The target was 2-amino-4-hydroxy-6-hydroxymethyldihydropteridine diphosphokinase from a Patescibacteria bacterium.

Target sequence: MANKVTAYLALGSNIDDRLAFLVKAETMLRTHPEIELLKTSKIYETEPWPRNELPNNHPHEEEGQKWFLNQVVEIKTPLSPQKLADVIAIIEQKIGRIKREHWGAREIDIDILLYGGQIIDTPDLHIPHRHMQDRQFVLVPLVEIAPELKDPLTGRKFSKILEEVKKEDNHKVTPFL

Starting minibinder: MKKLKLSEDMTDEEIVEEVAKMYMKGDEKLKKKILKIIKKLAEKSPEMRELIATALYRQVLKQ

Computed backbone of the complex, before any changes:
Amino acid sequence: MANKVTAYLALGSNIDDRLAFLVKAETMLRTHPEIELLKTSKIYETEPWPRNELPNNHPHEEEGQKWFLNQVVEIKTPLSPQKLADVIAIIEQKIGRIKREHWGAREIDIDILLYGGQIIDTPDLHIPHRHMQDRQFVLVPLVEIAPELKDPLTGRKFSKILEEVKKEDNHKVTPFL
Amino acid sequence: MKKLKLSEDMTDEEIVEEVAKMYMKGDEKLKKKILKIIKKLAEKSPEMRELIATALYRQVLKQ
Repeated sequence: MANKVTAYLALGSNIDDRLAFLVKAETMLRTHPEIELLKTSKIYETEPWPRNELPNNHPHEEEGQKWFLNQVVEIKTPLSPQKLADVIAIIEQKIGRIKREHWGAREIDIDILLYGGQIIDTPDLHIPHRHMQDRQFVLVPLVEIAPELKDPLTGRKFSKILEEVKKEDNHKVTPFL
Repeated sequence: MKKLKLSEDMTDEEIVEEVAKMYMKGDEKLKKKILKIIKKLAEKSPEMRELIATALYRQVLKQ
């Protein structure tokens, strides 16, 4: 039996049928033979970034852009970090290509947040995912499903990091489903 | 897509399955109505949220 590693993935969508995109991505992860889906967070709705830099000329509702739906999932996998990234890219392509062929493209982003306790910084792959320690739309769902999880870079619990980020950042992240 | 059809005799699982079906197959107008129902159901309990997630997943598998 190949050794399985616990990893955390962030899913996001901000156009058209965002919930359907997330459910399709989750389904493809759940049915992949080398991925075991262990936990899923609630789905959260989050304010588009950087909305505060644009004075009223890009309201997401008027431009057809919607707020993000974000979710974090916990998986186990024998796939290496690069092979996991390759699988994710295929999933993203299939979800986007399917929508473009019928109803116009639907955007899905799937990011590897953490891969065990590994720290990877190559041109193609950055784990822990860059900037996750500053992003409530990642930290809120991550802490929901893994409250004791520690950042391999600092040894600090993500729950503590989230408390600190909330003091500095009022970016809206609210339960959606 | 058609209007959502629910009856008082349906179990929670039956309601959730029908709602998930109509969400995934409905047009945008129906999806907006169904989403409101889905969110109210999910607020009832963690168990209901899990039923909804499972039902949505099953609808995708049928495609």

However plausible they seem, the structures and binding effects described here were computed, not measured.

The first variant, with tyrosine in place of the binder's Leu61, came out far behind the starting design in the prediction. Leu61, on the third helix, had rested against the target's Thr27. With tyrosine there, the binder could not be placed reliably, so the large ring may have been a poor fit.

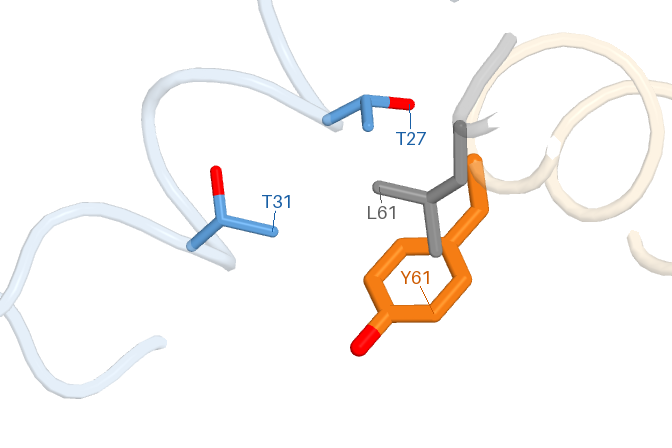
Tyrosine (orange, new) in place of Leu61 (gray, old), with the target's Thr27 and Thr31 (blue). Throughout, dashed lines are the polar contacts of just the one model drawn; the text counts only contacts that most of the models share.

Methionine in place of Leu61 was predicted to impair binding severely. It too left the binding position uncertain, despite being hydrophobic and close to leucine in size. Leucine's branched shape may therefore have mattered against the target's Thr27.

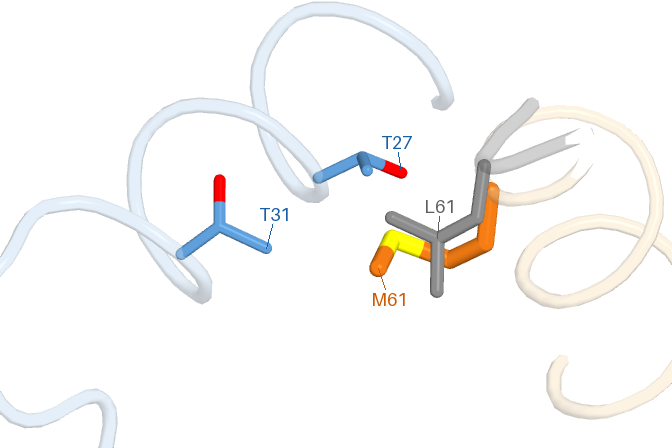
Methionine in place of Leu61, with the target's Thr27 and Thr31.

With histidine in place of Arg49, on the third helix, the modelled interaction got stronger. Arginine had lain against the target's Lys42 and Leu177. Histidine gave up Lys42, stayed against Leu177 and formed a hydrogen bond to that residue's backbone. The new bond probably helped, as may the removal of a positive charge beside a lysine. This variant became the baseline.

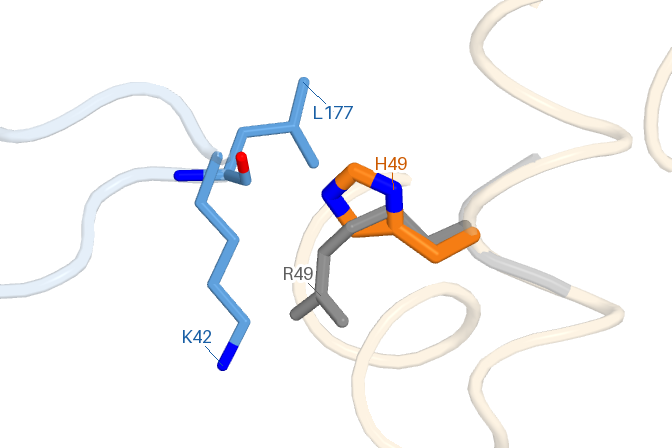
Histidine in place of Arg49, with the target's Lys42 and Leu177.

Aspartate in place of Ala42, on the binder's second helix, was expected to reduce affinity sharply. Alanine had only grazed the target's Leu177, and the variant yielded no dependable arrangement. A carboxylate is costly to shield from water beside a leucine, and aspartate also favors helices less than alanine does.

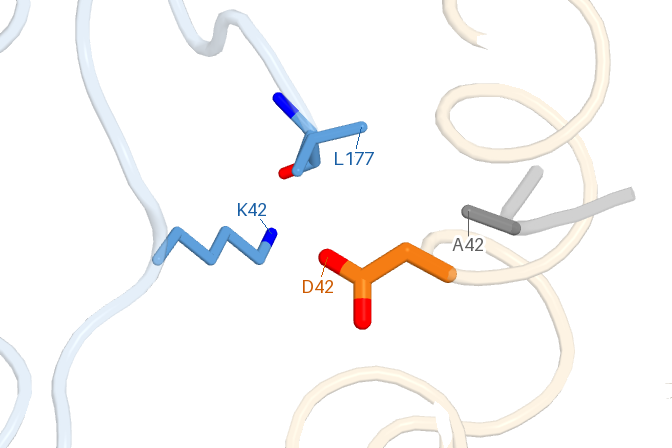
Aspartate in place of Ala42, with the target's Lys42 and Leu177.

A variant carrying tyrosine in place of Leu56 fell far behind the baseline in the prediction. This third-helix leucine had made a hydrophobic contact with the target's Val23. No convincing complex emerged with tyrosine, whose rigid ring and polar tip may have been hard to accommodate there.

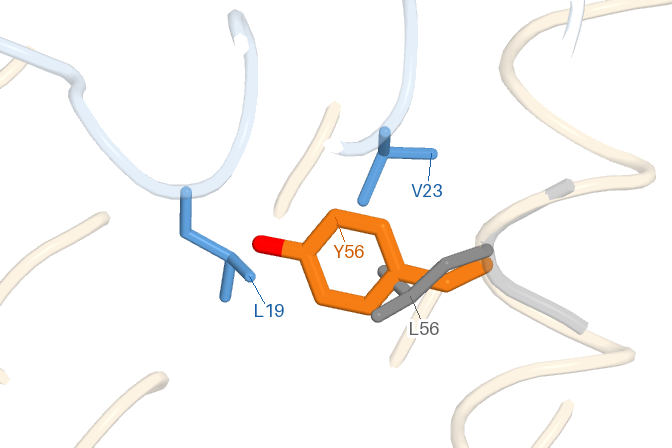
Tyrosine in place of Leu56, overlaid on the earlier pose, with the target's Leu19 and Val23.

Leucine in place of Lys31, on the second helix, was predicted to be very harmful. Lysine had lain against the target's Asp17 and formed a salt bridge with it. Leucine could offer no such charge pairing, which may be why the binder's position became uncertain.

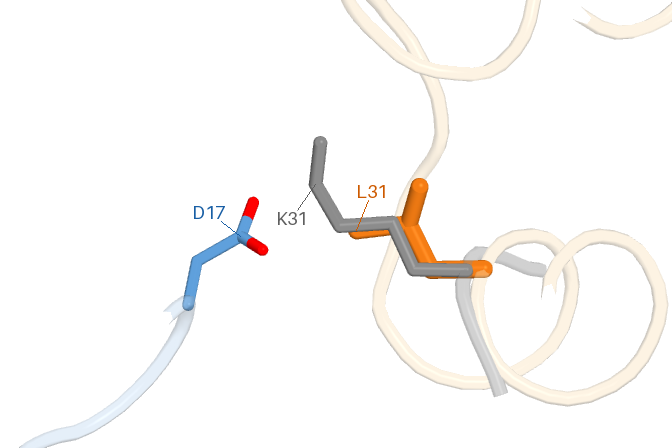
Leucine in place of Lys31, overlaid on the earlier pose, with the target's Asp17.

The substitution of methionine in place of Tyr23, on the binder's first helix, made the modelled interaction much weaker. Tyrosine had hydrogen-bonded to the target's Asp17 while touching both it and Leu19. Methionine, with neither ring nor hydroxyl, kept no consistent contact, and the binder adopted a different pose. Tyr23 thus seemed to help set the orientation.

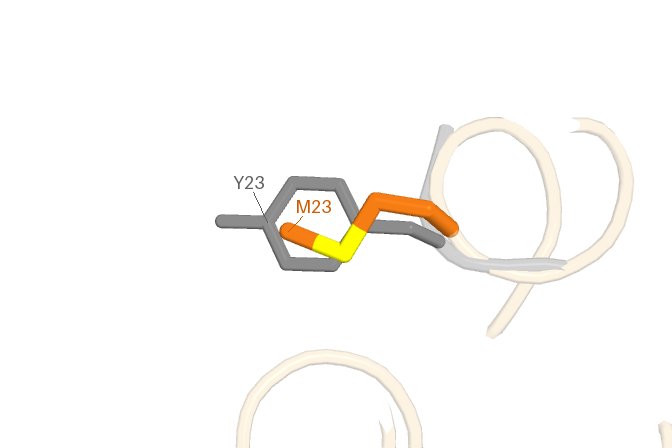
Methionine in place of Tyr23, with the old binder overlaid on the new pose and no target residue near enough to draw.

Arginine in place of Lys39, on the second helix, came out behind in the prediction. Lysine had leaned on the target's Phe176, a contact that its nonpolar stem can provide. Arginine made no lasting contact and the binder shifted, so positive charge alone was apparently not enough.

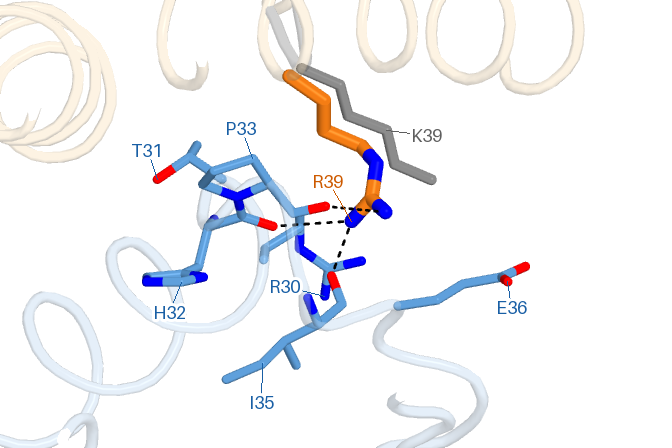
Arginine in place of Lys39, with the old binder overlaid on the new pose, near the target's Arg30, Thr31, His32 and Pro33.

Methionine in place of Lys39 was expected to reduce affinity greatly. An unbranched hydrophobic chain could in principle have taken over the contact with the target's Phe176, but no reliable pose was found. The contacts did not reveal why.

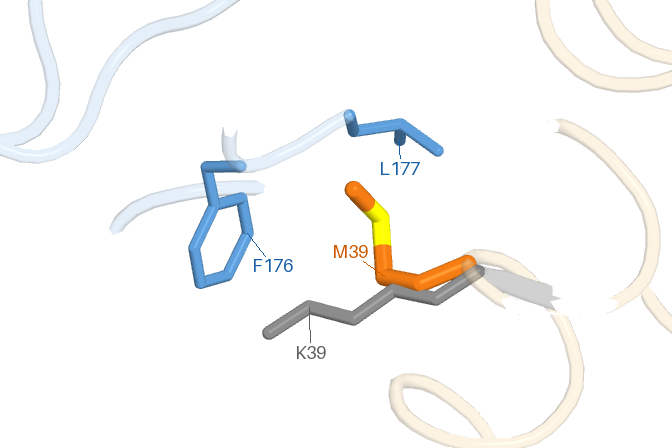
Methionine in place of Lys39, overlaid on the earlier pose, with the target's Phe176 and Leu177.

With leucine in place of Val60, on the third helix, the design came out far behind in the prediction. Valine had nestled against the target's Val23, Lys24 and Thr27, whereas leucine reached only Val23. The binder shifted: its Tyr23 and Lys31 no longer rested against the target's Asp17, and its Met24 left the target's Ala20. The longer side chain may have wedged the surfaces apart.

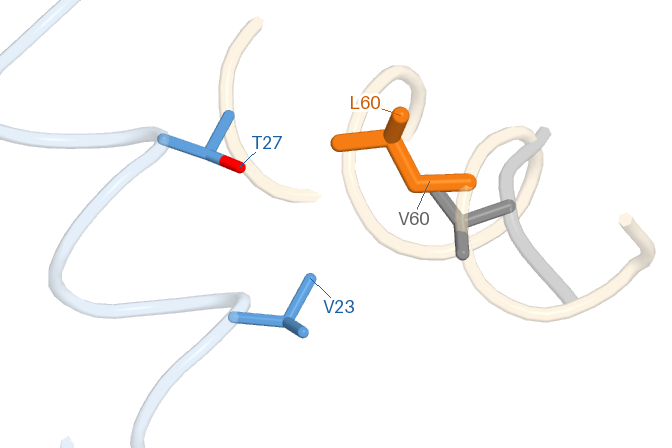
Leucine in place of Val60, with the old binder overlaid on the new pose, beside the target's Val23 and Thr27.

Phenylalanine in place of Lys39 was predicted to impair binding badly. Aromatic rings often pair well, but lysine's contact with the target's Phe176 gave way to an unresolved arrangement. As with arginine and methionine, the replacement may have lacked lysine's particular combination of a slender chain and a charged tip.

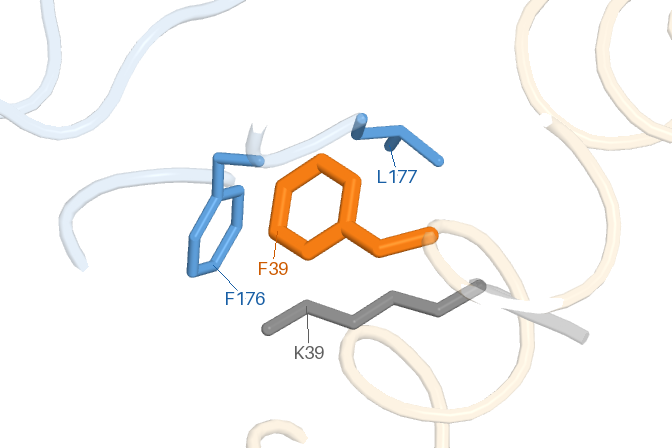
Phenylalanine in place of Lys39, overlaid on the earlier pose, with the target's Phe176 and Leu177.

The modelled interaction got far weaker with histidine in place of Val60. Valine's fit against the target's Val23, Lys24 and Thr27 was replaced by no well-defined pose. Both histidine and leucine are larger than valine, suggesting that space was tight here.

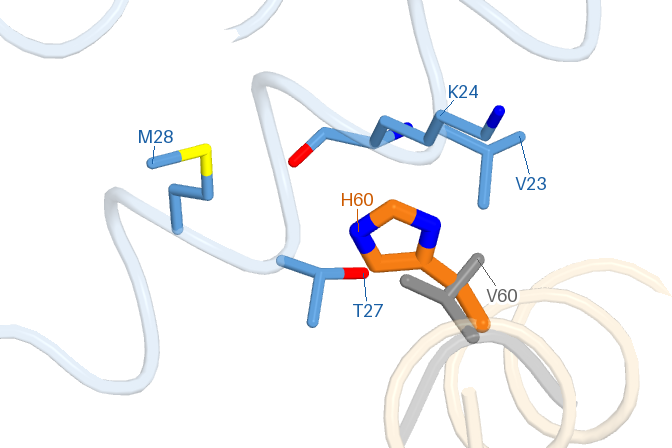
Histidine in place of Val60, overlaid on the earlier pose, with the target's Val23, Lys24, Thr27 and Met28.

Phenylalanine in place of the binder's Tyr23 was predicted to be harmful. Without the hydroxyl, the hydrogen bond to the target's Asp17 disappeared, and the ring moved from Asp17 and Leu19 to the target's Val23. In the shifted complex, the binder's Glu28 gained a salt bridge to Arg18 and touched Phe176, while its Lys31 met Leu19. However, the binder's Met24, Leu35 and Ile38 lost their respective contacts with Ala20, Phe176 and Leu177. One hydroxyl appeared to help keep the wider interface aligned.

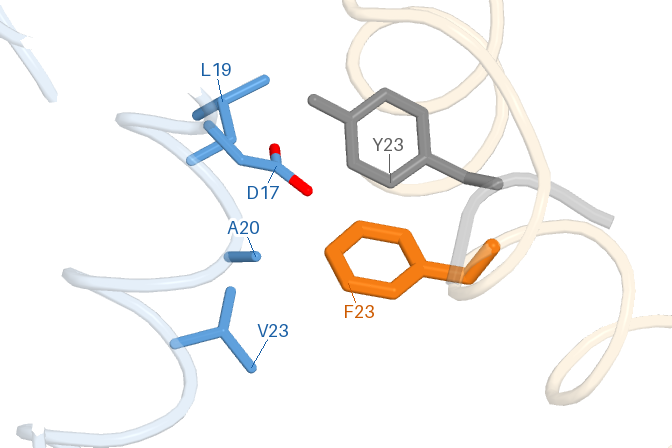
Phenylalanine in place of Tyr23, with the target's Asp17, Leu19, Ala20 and Val23.

A variant with valine in place of Ile38, on the second helix, was expected to reduce affinity substantially. Isoleucine had pressed against the target's Leu177. Valine, one carbon smaller, held no stable contact and the binder moved, suggesting that isoleucine's extra reach was needed.

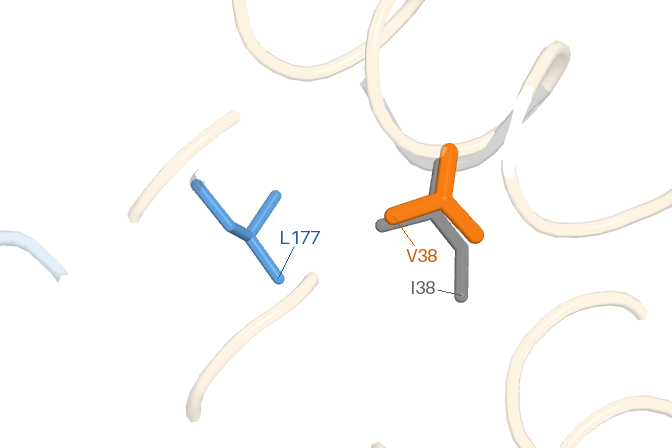
Valine in place of Ile38, with the target's Leu177.

Arginine in place of Lys31 came out far behind in the prediction. Although it kept the charge that had paired with the target's Asp17, it gave no trustworthy pose. Taken with the leucine result, this suggested that lysine's shape mattered as well as its charge.

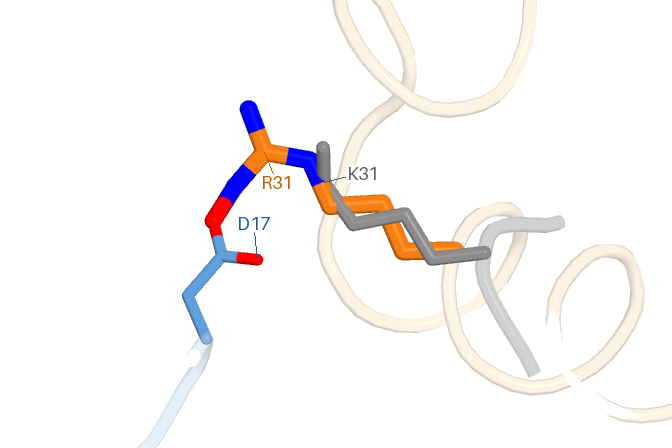
Arginine in place of Lys31, with the target's Asp17.

Methionine in place of Ala53, on the third helix, was predicted to improve binding. Alanine had made no sustained contact, whereas methionine reached the target's Leu177. Its flexible, nonpolar chain probably filled unused space beside that leucine. The new baseline carried both His49 and Met53.

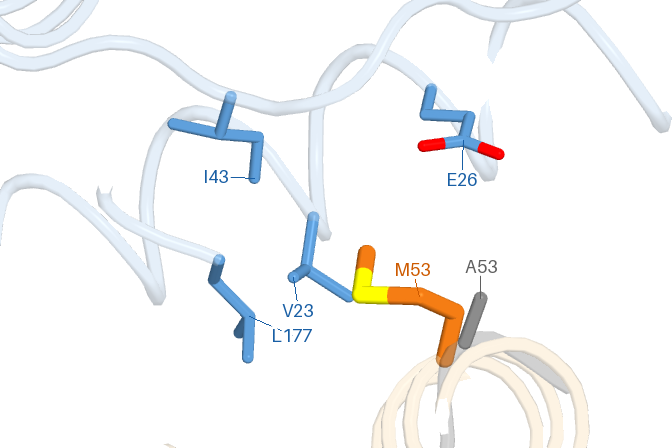
Methionine in place of Ala53, with the target's Val23, Glu26, Ile43 and Leu177.

Methionine in place of Leu56 was predicted to be harmless, finishing about level with the baseline. It preserved the contact with the target's Val23 and added Leu19, though without a clear benefit. This position seemed to accept a flexible hydrophobic chain more readily than tyrosine's ring. Leu56 was retained.

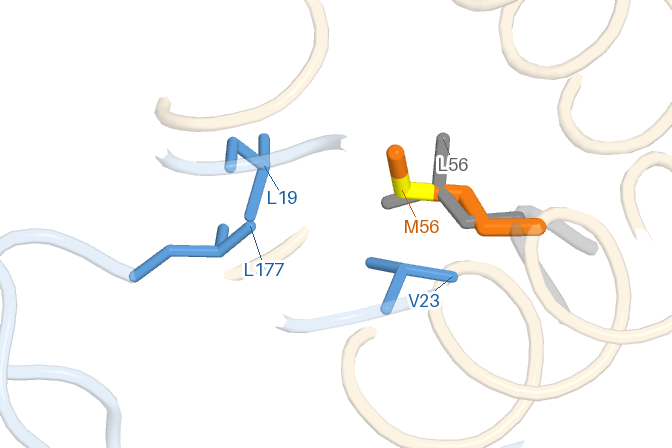
Methionine in place of Leu56, with the target's Leu19, Val23 and Leu177.

Methionine in place of Lys39, now tested with Met53 present, made the modelled interaction weaker. This time it maintained the contact with the target's Phe176, and the setback was smaller than before. Touching that ring was evidently not sufficient, and lysine's charged tip may have contributed something that the contacts did not show.

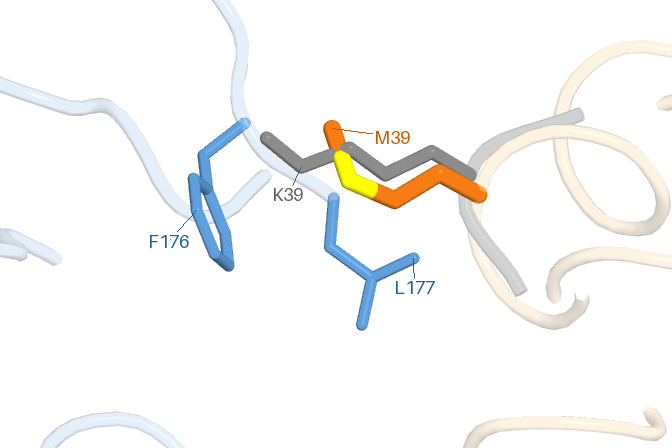
Methionine in place of Lys39, with the target's Phe176 and Leu177.

Asparagine in place of Tyr57, on the third helix, was expected to enhance affinity. Tyrosine had rested on the target's Arg30. Asparagine instead lay against Glu26 and hydrogen-bonded to Glu26 and Thr27, including the backbone of Thr27. A short amide that both donates and accepts hydrogen bonds probably suited this polar stretch of target helix better. The substitution was kept.

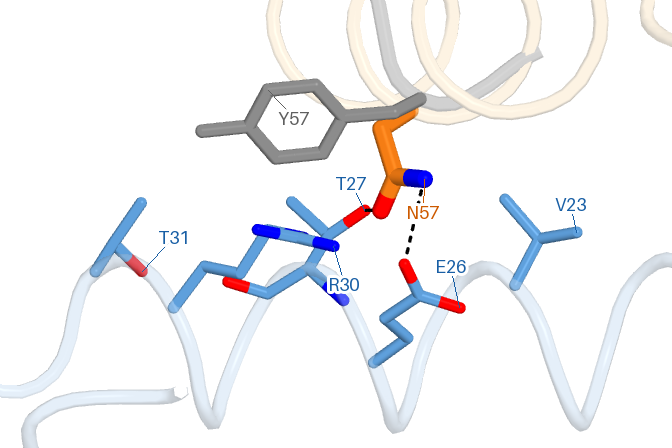
Asparagine in place of Tyr57, with the target's Val23, Glu26, Thr27, Arg30 and Thr31.

The best design overall combined His49, Met53 and Asn57, all along one face of the third helix. It came out far ahead of the starting design in the prediction, with a confidently modelled interface.

Final minibinder: MKKLKLSEDMTDEEIVEEVAKMYMKGDEKLKKKILKIIKKLAEKSPEMHELIMTALNRQVLKQ

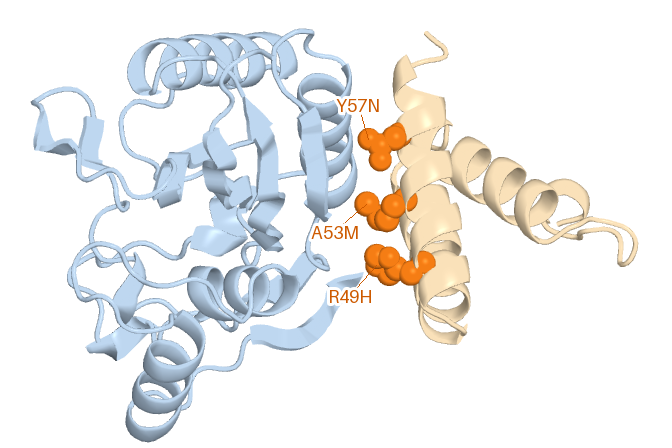
The whole final complex, with the target in pale blue, the binder in pale orange and the side chains that differ from the start as orange spheres.

Against this target, the predictions favored a binder that engaged Asp17, the helix running from Leu19 to Thr27, and the terminal Phe176 and Leu177. Asp17 was best served by the hydroxyl of the binder's Tyr23 and the amine of its Lys31. The target helix favored compact aliphatic side chains at binder positions 60 and 61, leucine or methionine at 56, and a small hydrogen-bonding amide at 57. Around the target's Leu177, the preferred residues were isoleucine at 38, methionine at 53 and a backbone-bonding histidine at 49, while Phe176 was best met by lysine at 39. The binder's Met24 and Leu35 added hydrophobic contacts with the target's Ala20 and Phe176, but were never varied.

The predictions argued against tyrosine at binder position 56 or 61, enlarging Val60, shortening Ile38, putting aspartate at 42 and removing the hydroxyl of Tyr23. Even conservative replacements for Lys31, Lys39 and Leu61 were disfavored. They favored leaving those close fits intact while adding hydrophobic reach and hydrogen bonds along the third helix.